# Mutating a minibinder against the Gcv operon activator

A tryptophan near the end of the target chain sat at one side of this binding site, which stretched from there across an exposed strand edge to a pair of helices. The target was the Gcv operon activator from Pseudomonadota (possibly just one domain of it), and the binder was a 65-residue minibinder. All structures here are models, and every gain, loss or tie is a computed estimate rather than a measurement.

Target sequence: MNKKLPPLNALKAFESAARHLNFTKAAEDLFVTQAAVSHQIKLLEDFLGASLFHRRNRLLELTELGAQYFYEVQPLLEQIALATDKIRQQSSRQILTISVPQTFGMHWLVPRLADFHEKYPEVEVRIKGVDQDEGLLGKETDVAIYYGKGIGKVWNLSV

Starting binder: MSSRPSRPPEIRFIGIRKNGDDRYVLWEIGDFIVAFREETIEEKFSESLIRAILIYIAITAEDSR

Backbone model:
Amino acid sequence: MNKKLPPLNALKAFESAARHLNFTKAAEDLFVTQAAVSHQIKLLEDFLGASLFHRRNRLLELTELGAQYFYEVQPLLEQIALATDKIRQQSSRQILTISVPQTFGMHWLVPRLADFHEKYPEVEVRIKGVDQDEGLLGKETDVAIYYGKGIGKVWNLSV
Amino acid sequence: MSSRPSRPPEIRFIGIRKNGDDRYVLWEIGDFIVAFREETIEEKFSESLIRAILIYIAITAEDSR
Repeated sequence: MNKKLPPLNALKAFESAARHLNFTKAAEDLFVTQAAVSHQIKLLEDFLGASLFHRRNRLLELTELGAQYFYEVQPLLEQIALATDKIRQQSSRQILTISVPQTFGMHWLVPRLADFHEKYPEVEVRIKGVDQDEGLLGKETDVAIYYGKGIGKVWNLSV
Repeated sequence: MSSRPSRPPEIRFIGIRKNGDDRYVLWEIGDFIVAFREETIEEKFSESLIRAILIYIAITAEDSR
């Protein structure tokens, strides 16, 4: 069975460039340079043996084959992304350690954790109740929550 | 003459502060100050999850009246 896939990074670049009709916007969308997008499009066109874009009066346009390829490839990439997300949800949990003042944390935050877990099942929340502000910033703490009007003095916050 | 305090408090970026050898990113949400360890933001959680956590705190802060 002969299965030939194009370079997958080139497909990602193509999908974004076709959707924006602008290599600079595709670069922003993909967190790469415009030159990197242009290079990936060139690789894909060389692989296919066909042009997918042309320029006309400073505008980027899809060729007829480019438009056909975009409509066929875009839903396939979406299905890959959905399958990937399903596996990531099953195999990874992010641990979020929140430090709070002990009495406030117990009365405010803990009763609301079930609702948070339903909305963000990929996150395991661990609550660390502390009595002193020094404990709120321990090395295992991801987030510290301060309650009260005077807390700006602890952090030297400007008014 | 409706009394509908239905809007969560605004999430306001304060800045980045040092505490010891660590740096923290701070937001103000209603009566709360929320400080994230900078390494957690850069290495552990995506930006979209950080925003989701901040939004969750804002929503629950309104509900704690």

The binder's third strand paired with the target's edge strand around Ala144 and Tyr146. Its first two strands covered target Trp155 and Leu137, its first helix met Asp142, and its second helix lay along Trp108, Arg112, Phe116 and Tyr120. Below, residues numbered up to 65 are the binder's, and higher numbers are the target's. Each mutant was built on the running best, initially the starting design.

## 1. I33M and V34F

In the I33M/V34F variant, the binder's predicted hold on the target was about unchanged. Both positions lay in the third strand. Met33 kept isoleucine's backbone hydrogen bond to Tyr146 and its contact with Ile151, and also reached Trp155. Phe34 rested against Ile145, which valine had only grazed. However, the binder shifted and lost the backbone bond between Asp31 and Gly148, perhaps offsetting the extra packing. Neither mutation was kept.

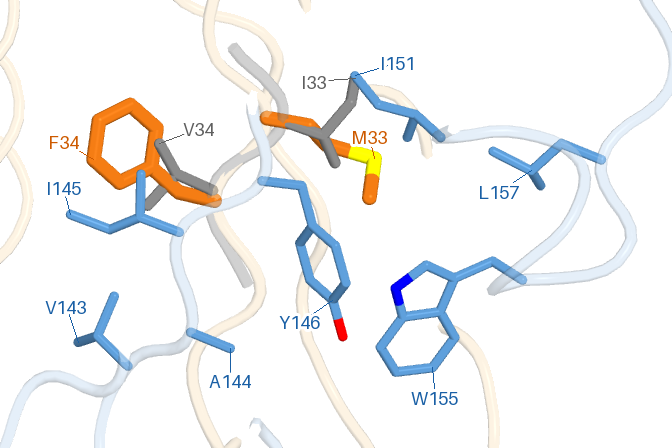
I33M and V34F near target Ile145, Tyr146, Ile151 and Trp155, with old side chains gray, new ones orange and target residues blue. Only one of the repeated predictions is pictured each time, with dashes for its possible hydrogen bonds; the text goes by what most predictions agree on, which may be fewer bonds.

## 2. A35N and I53E

Scoring A35N with I53E suggested poorer binding, and both were dropped. In the third strand, Asn35 kept alanine's backbone pairing with Ala144 and added a hydrogen bond to Gly135. In the second helix, Glu53 gave up isoleucine's contact with Leu96 and formed a salt bridge with Lys119, while the binder shifted. Putting a charge beside hydrophobic Phe116 was a plausible cost, but the two effects could not be separated.

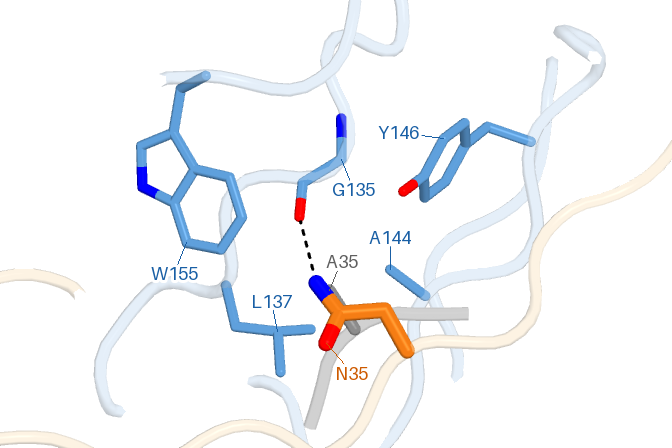
A35N with target Gly135, Leu137, Ala144, Tyr146 and Trp155.

## 3. F45I

Predicted binding after F45I was about the same. In the loop between the binder's helices, phenylalanine had touched Gln94 and Leu96, whereas isoleucine reached only Leu96. A smaller hydrophobic residue apparently sufficed in this background, but Phe45 stayed.

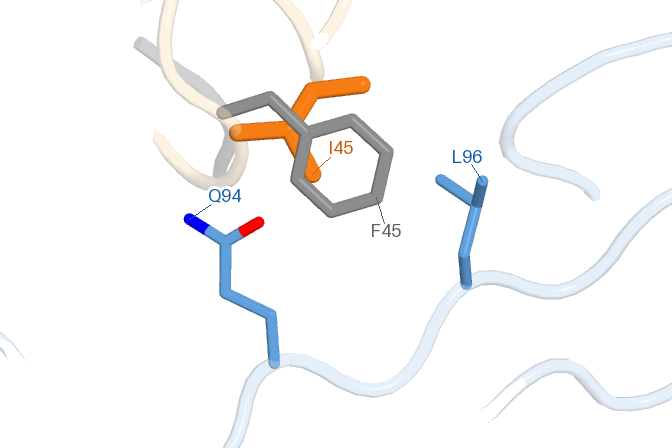
F45I beside target Gln94 and Leu96.

## 4. I33W and A61W

For I33W with A61W, estimated affinity showed no real departure from the running best. Trp33 preserved the strand pairing with Tyr146 but traded contact with Ile151 for Gly152. Trp61, in the second helix, only brushed Trp108, as alanine had. The large rings found little new surface, and neither was retained.

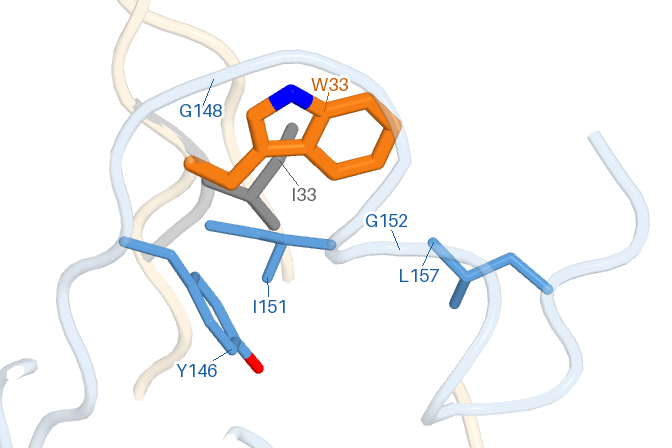
I33W near target Tyr146, Ile151 and Gly152.

## 5. T60A

In the computational screen, T60A was predicted to strengthen binding, and it became the running best. Threonine, late in the second helix, had leaned on Trp108 and Arg112. Alanine nestled among Phe104, Trp108 and Leu109 instead. Along the same helix, Leu49 gained Phe116, and Tyr56 exchanged its hydrogen bond to the Arg112 backbone for one to Asp115. Removing the hydroxyl and the branch probably let the helix settle into this hydrophobic patch, and alanine also favors helices more than threonine does.

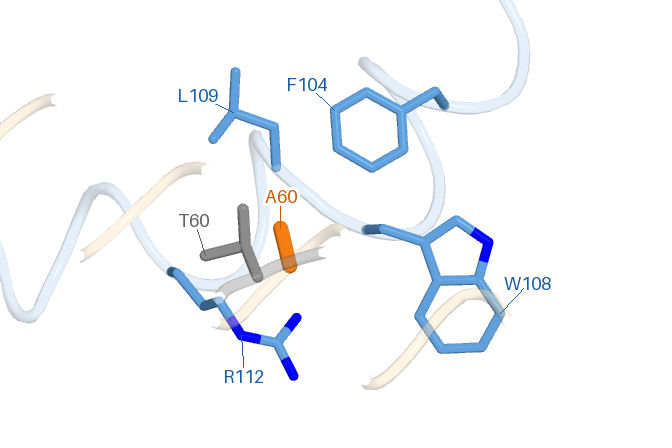
T60A with target Phe104, Trp108, Leu109 and Arg112.

## 6. K18R

Under K18R, the binder's computed affinity hardly moved. Neither lysine nor arginine at this first-strand position made a lasting contact with the target, so the swap had little to act on. Lys18 remained.

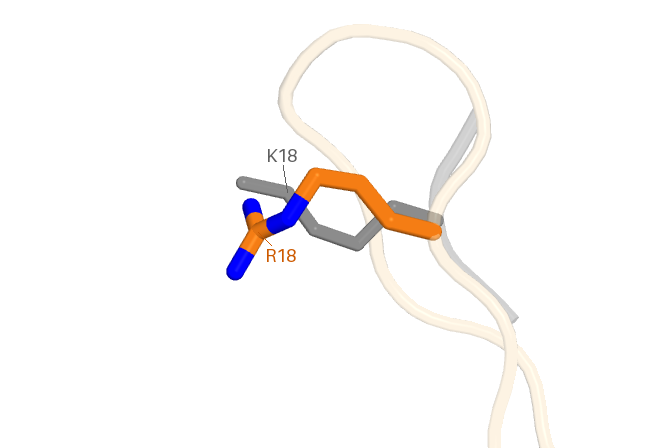
K18R, with no target residue close enough to draw.

## 7. A52D

In the A52D variant, the modelled hold on the target was essentially unchanged. Alanine in the second helix had touched Tyr120. Aspartate kept that contact, hydrogen-bonded to the tyrosine and formed a salt bridge with Lys119. Exposed polar pairs often barely repay the cost of shedding water, which may explain the tie. The mutation was not kept.

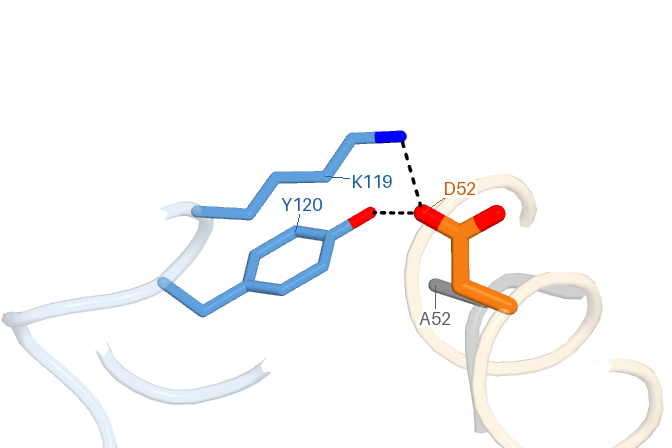
A52D beside target Lys119 and Tyr120.

## 8. D31G

Scoring D31G suggested unchanged binding. This loop residue, just ahead of the third strand, bonded to Gly148 through its backbone, and glycine did so too. The side chain seemed dispensable, though Asp31 stayed.

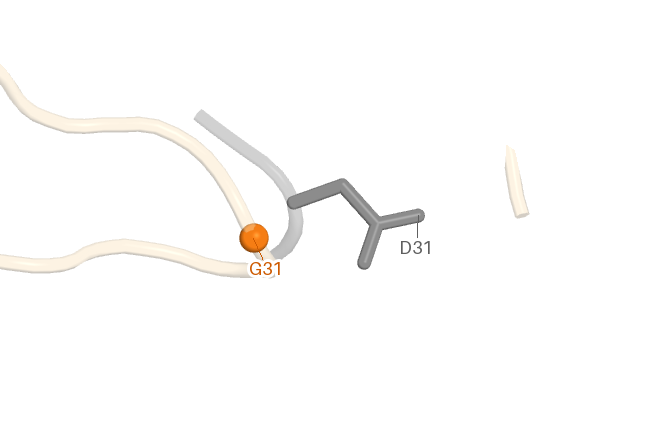
D31G, with no target residue near enough to be shown.

## 9. Y24W and T40S

Binding after Y24W and T40S was predicted to be stronger, making this the running best. In the second strand, tyrosine had covered Leu137 and Trp155. Tryptophan's larger ring system kept both and extended to Thr141 and Val143. In the first helix, Ser40 added a hydrogen bond to Asp142, which threonine had only touched in the preceding design. Binder Asn19 also gained hydrogen bonds to the backbone of Gly135 and Leu137. Fuller hydrophobic coverage was an attractive explanation, but neither mutation was tested alone.

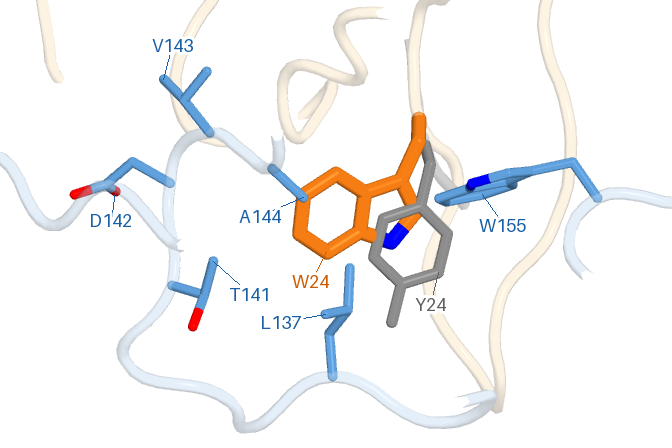
Y24W with target Leu137, Thr141, Val143 and Trp155.

## 10. K18R and D63E

The affinity estimate for K18R with D63E stayed level with the running best, so neither was adopted. Lys18 had just skimmed Trp155, and arginine found no stable partner. Near the end of the second helix, Glu63 reproduced aspartate's contact with Trp108 and salt bridge with Arg112. Asn19 lost its new hydrogen bonds without an evident penalty.

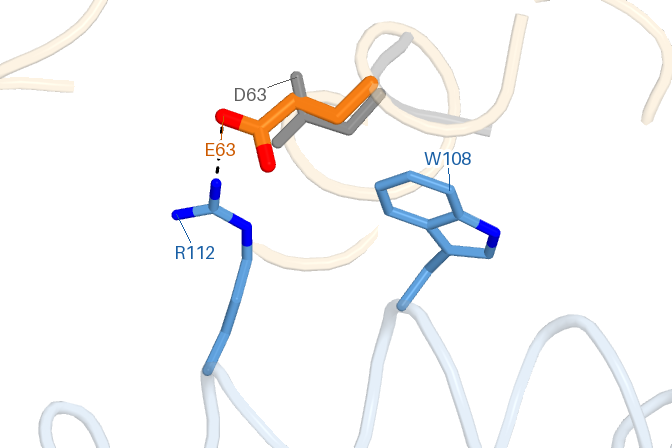
D63E beside target Trp108 and Arg112.

## 11. E43R and F45I

The screen predicted that E43R with F45I would weaken binding, and the pair was discarded. Position 43, in the first helix, had no persistent target contact with either charge. Phe45 by now touched Gln94, Ile95, Leu96 and Asp142, of which isoleucine retained only Leu96. Since F45I alone had been neutral earlier, the decline could have reflected the ring's broader role in this background, the charge reversal, or both.

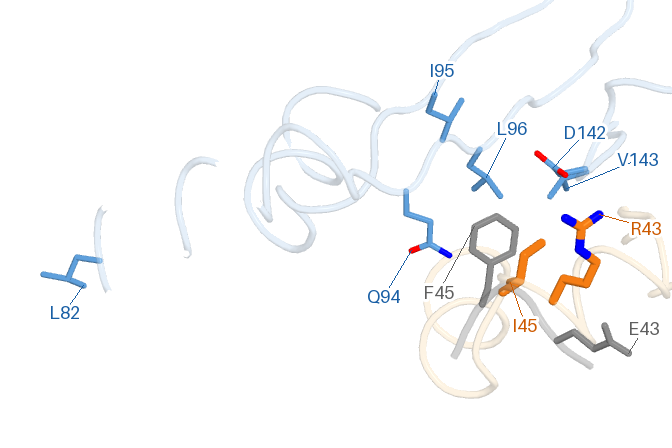
F45I and E43R, with target Gln94, Ile95, Leu96 and Asp142.

## 12. A52D

Under A52D, now on the updated running best, predicted affinity again held steady. Aspartate once more added a Lys119 salt bridge and a Tyr120 hydrogen bond to alanine's simple contact, while Tyr56 lost its bond to Asp115. These additions had now brought no net benefit in either background, and Ala52 remained.

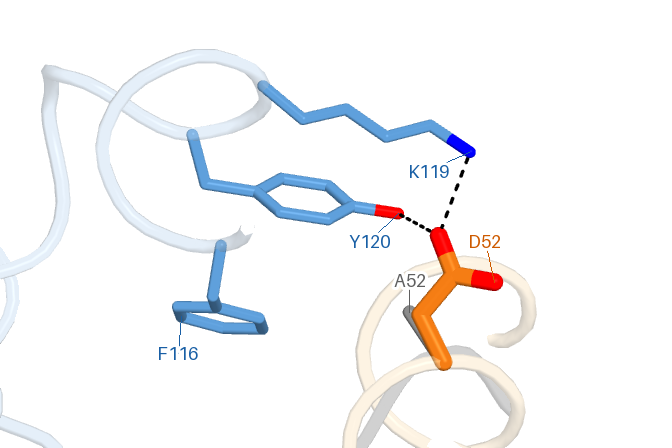
A52D with target Phe116, Lys119 and Tyr120.

## 13. I59D

In the I59D variant, the binder's hold was predicted to be weaker. Isoleucine in the second helix had lain against Arg112, whereas aspartate made no sustained target contact despite its complementary charge. Arginine's long side chain offers a packing surface too, and losing that contact may have mattered, as may aspartate's poor helix propensity. Ile59 was retained.

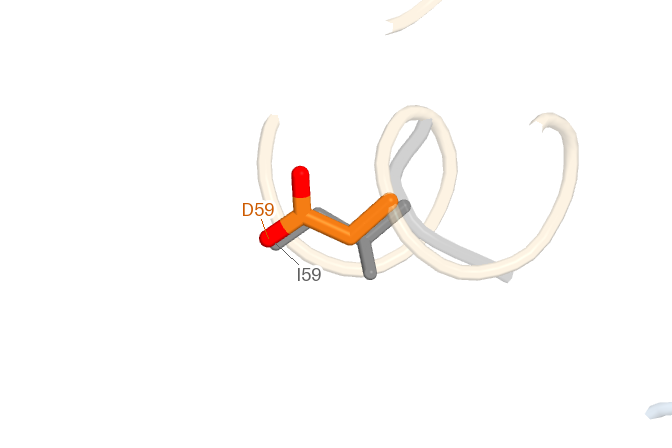
I59D, with no target residue within drawing range.

## 14. V34I and L49Q

Scoring V34I with L49Q suggested little change in binding. In the third strand, Ile34 touched Ile145 just as valine had. Early in the second helix, Gln49 gave up leucine's contacts with Phe116 and Val123, stayed against Tyr120, and hydrogen-bonded to Gln94 and Glu122. Polar bonds may have compensated for lost packing at this rim. Neither mutation went forward.

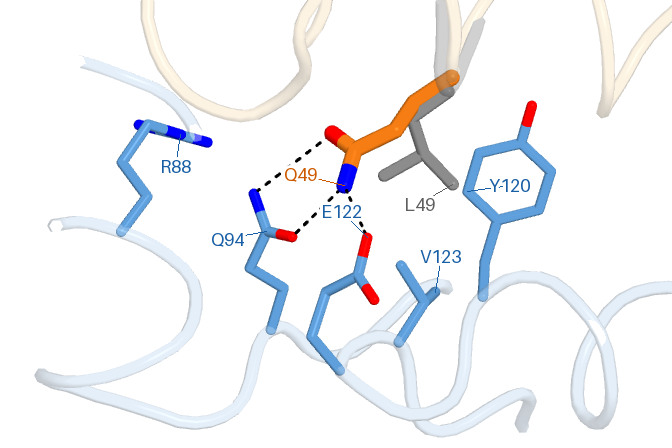
L49Q among target Gln94, Tyr120, Glu122 and Val123.

## 15. I53L

Modelled binding after I53L was about the same. Leucine kept this second-helix position against Phe116 but lost Leu96. Glutamate had also lost Leu96 in mutant 2, so retaining hydrophobic character possibly mattered more than that particular contact. Ile53 stayed.

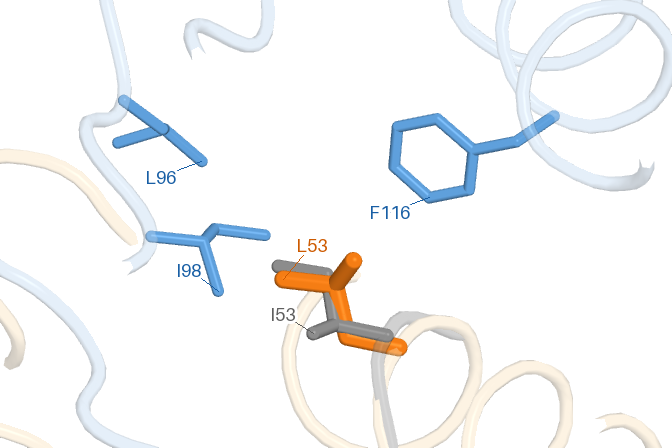
I53L near target Leu96, Ile98 and Phe116.

## 16. I57V

For I57V, estimated affinity declined from the running best, and the mutation was dropped. Both side chains reached from the second helix to Ile145, but in the mutant, binder Phe32 lost its own contact with that residue. Removing one carbon may have loosened this hydrophobic cluster. Asn19's hydrogen bonds also vanished, but they had done so in neutral mutants too.

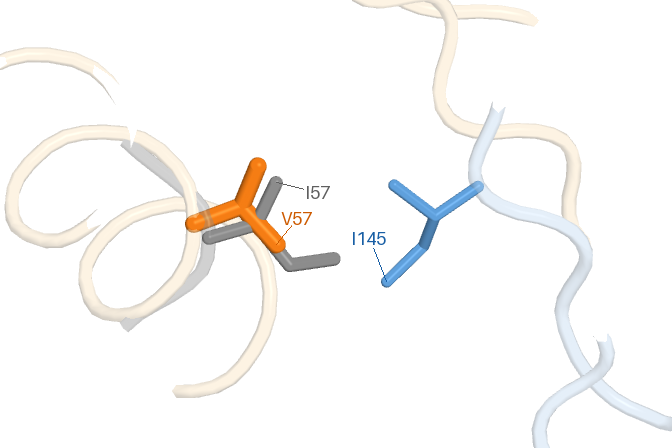
I57V beside target Ile145.

## 17. F36M

In the screen, F36M was predicted to leave binding unchanged. Methionine took over phenylalanine's contact from the third strand to Val143, suggesting that a flexible hydrophobic chain could substitute for the ring. Phe36 was kept.

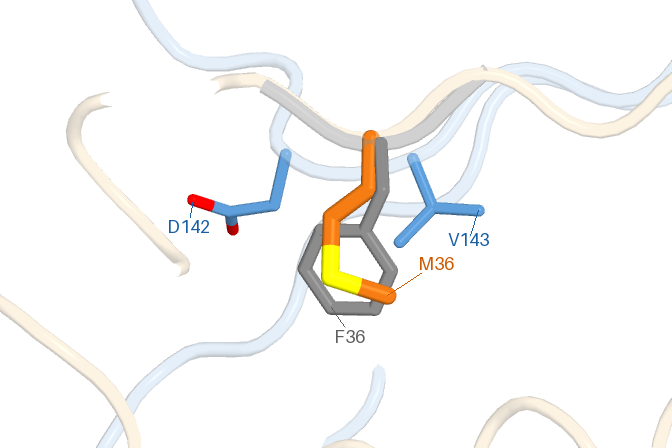
F36M near target Asp142 and Val143.

## 18. F32Y

Under F32Y, computed affinity did not move appreciably. At the start of the third strand, either ring contacted Phe104, Ile145, Tyr146 and Tyr147. The added hydroxyl found no hydrogen-bond partner on the target, and Phe32 remained.

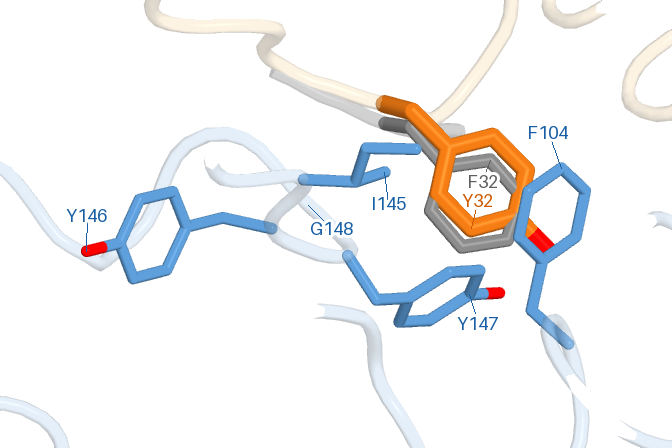
F32Y with target Phe104, Ile145, Tyr146 and Tyr147.

## 19. F45K

In the F45K variant, the predicted hold on the target was weaker, so it was set aside. Lysine in this loop kept Leu96 but lost the ring's contacts with Gln94, Ile95 and Asp142, and the binder shifted. Isoleucine had also touched only Leu96 yet was tolerated in mutant 3. The cost therefore plausibly came from placing a charge on hydrophobic surface, from the changed background, or from both.

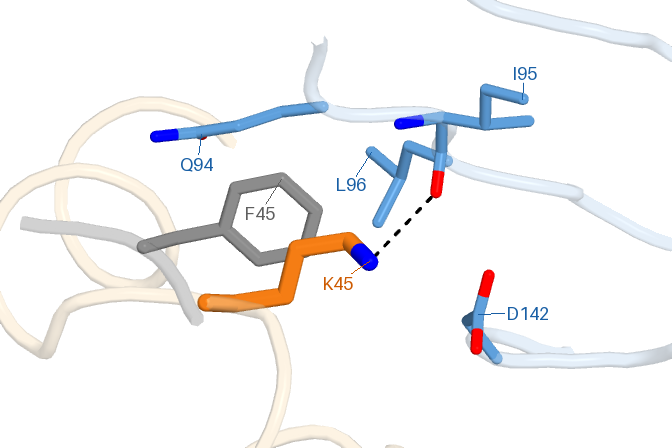
F45K with target Gln94, Ile95, Leu96 and Asp142.

## What this target wants from a binder

The best design overall was mutant 9, carrying T60A, Y24W and T40S. Its predicted binding was far better than the starting design's, and its interface was modelled with confidence.

Final binder: MSSRPSRPPEIRFIGIRKNGDDRWVLWEIGDFIVAFREESIEEKFSESLIRAILIYIAIAAEDSR

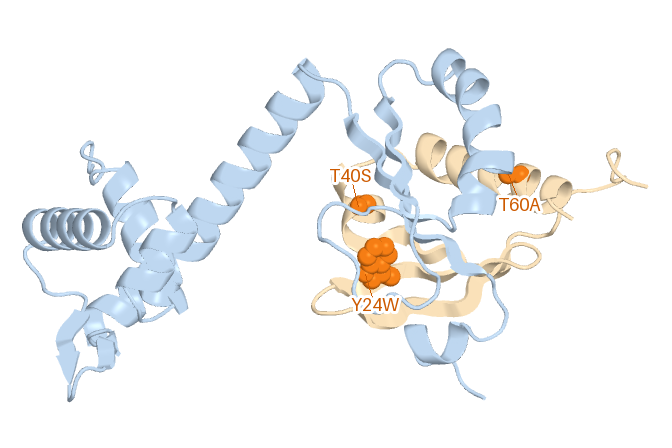
The final complex, with the target pale blue, the binder pale orange and side chains that differ from the start as orange spheres.

The predictions favored a paired strand flanked by closely fitted hydrophobic side chains. Binder positions 31, 33, 35 and 37 supplied backbone bonds to target Gly148, Tyr146, Ala144 and Asp142. Between them, an aromatic ring at 32 and hydrophobic residues at 34 and 36 covered Ile145 and Val143, with some freedom of substitution. Toward target Trp155 and Leu137, the models preferred tryptophan at 24, in combination with serine at 40, which joined binder Lys44 in engaging Asp142.

Along the second helix, the preferred residues were a small alanine at 60 against Phe104, Trp108 and Leu109, a full-length isoleucine at 57 against Ile145, and isoleucine at 59 against Arg112. Isoleucine or leucine suited position 53, and phenylalanine was the safest choice at 45.

The predictions argued against shortening Ile57 and against charges at 45 or 59, and less certainly at 53. Extra bulk at 33, 34 and 61, or extra polar bonds at 49 and 52, brought no predicted gain in the combinations tried.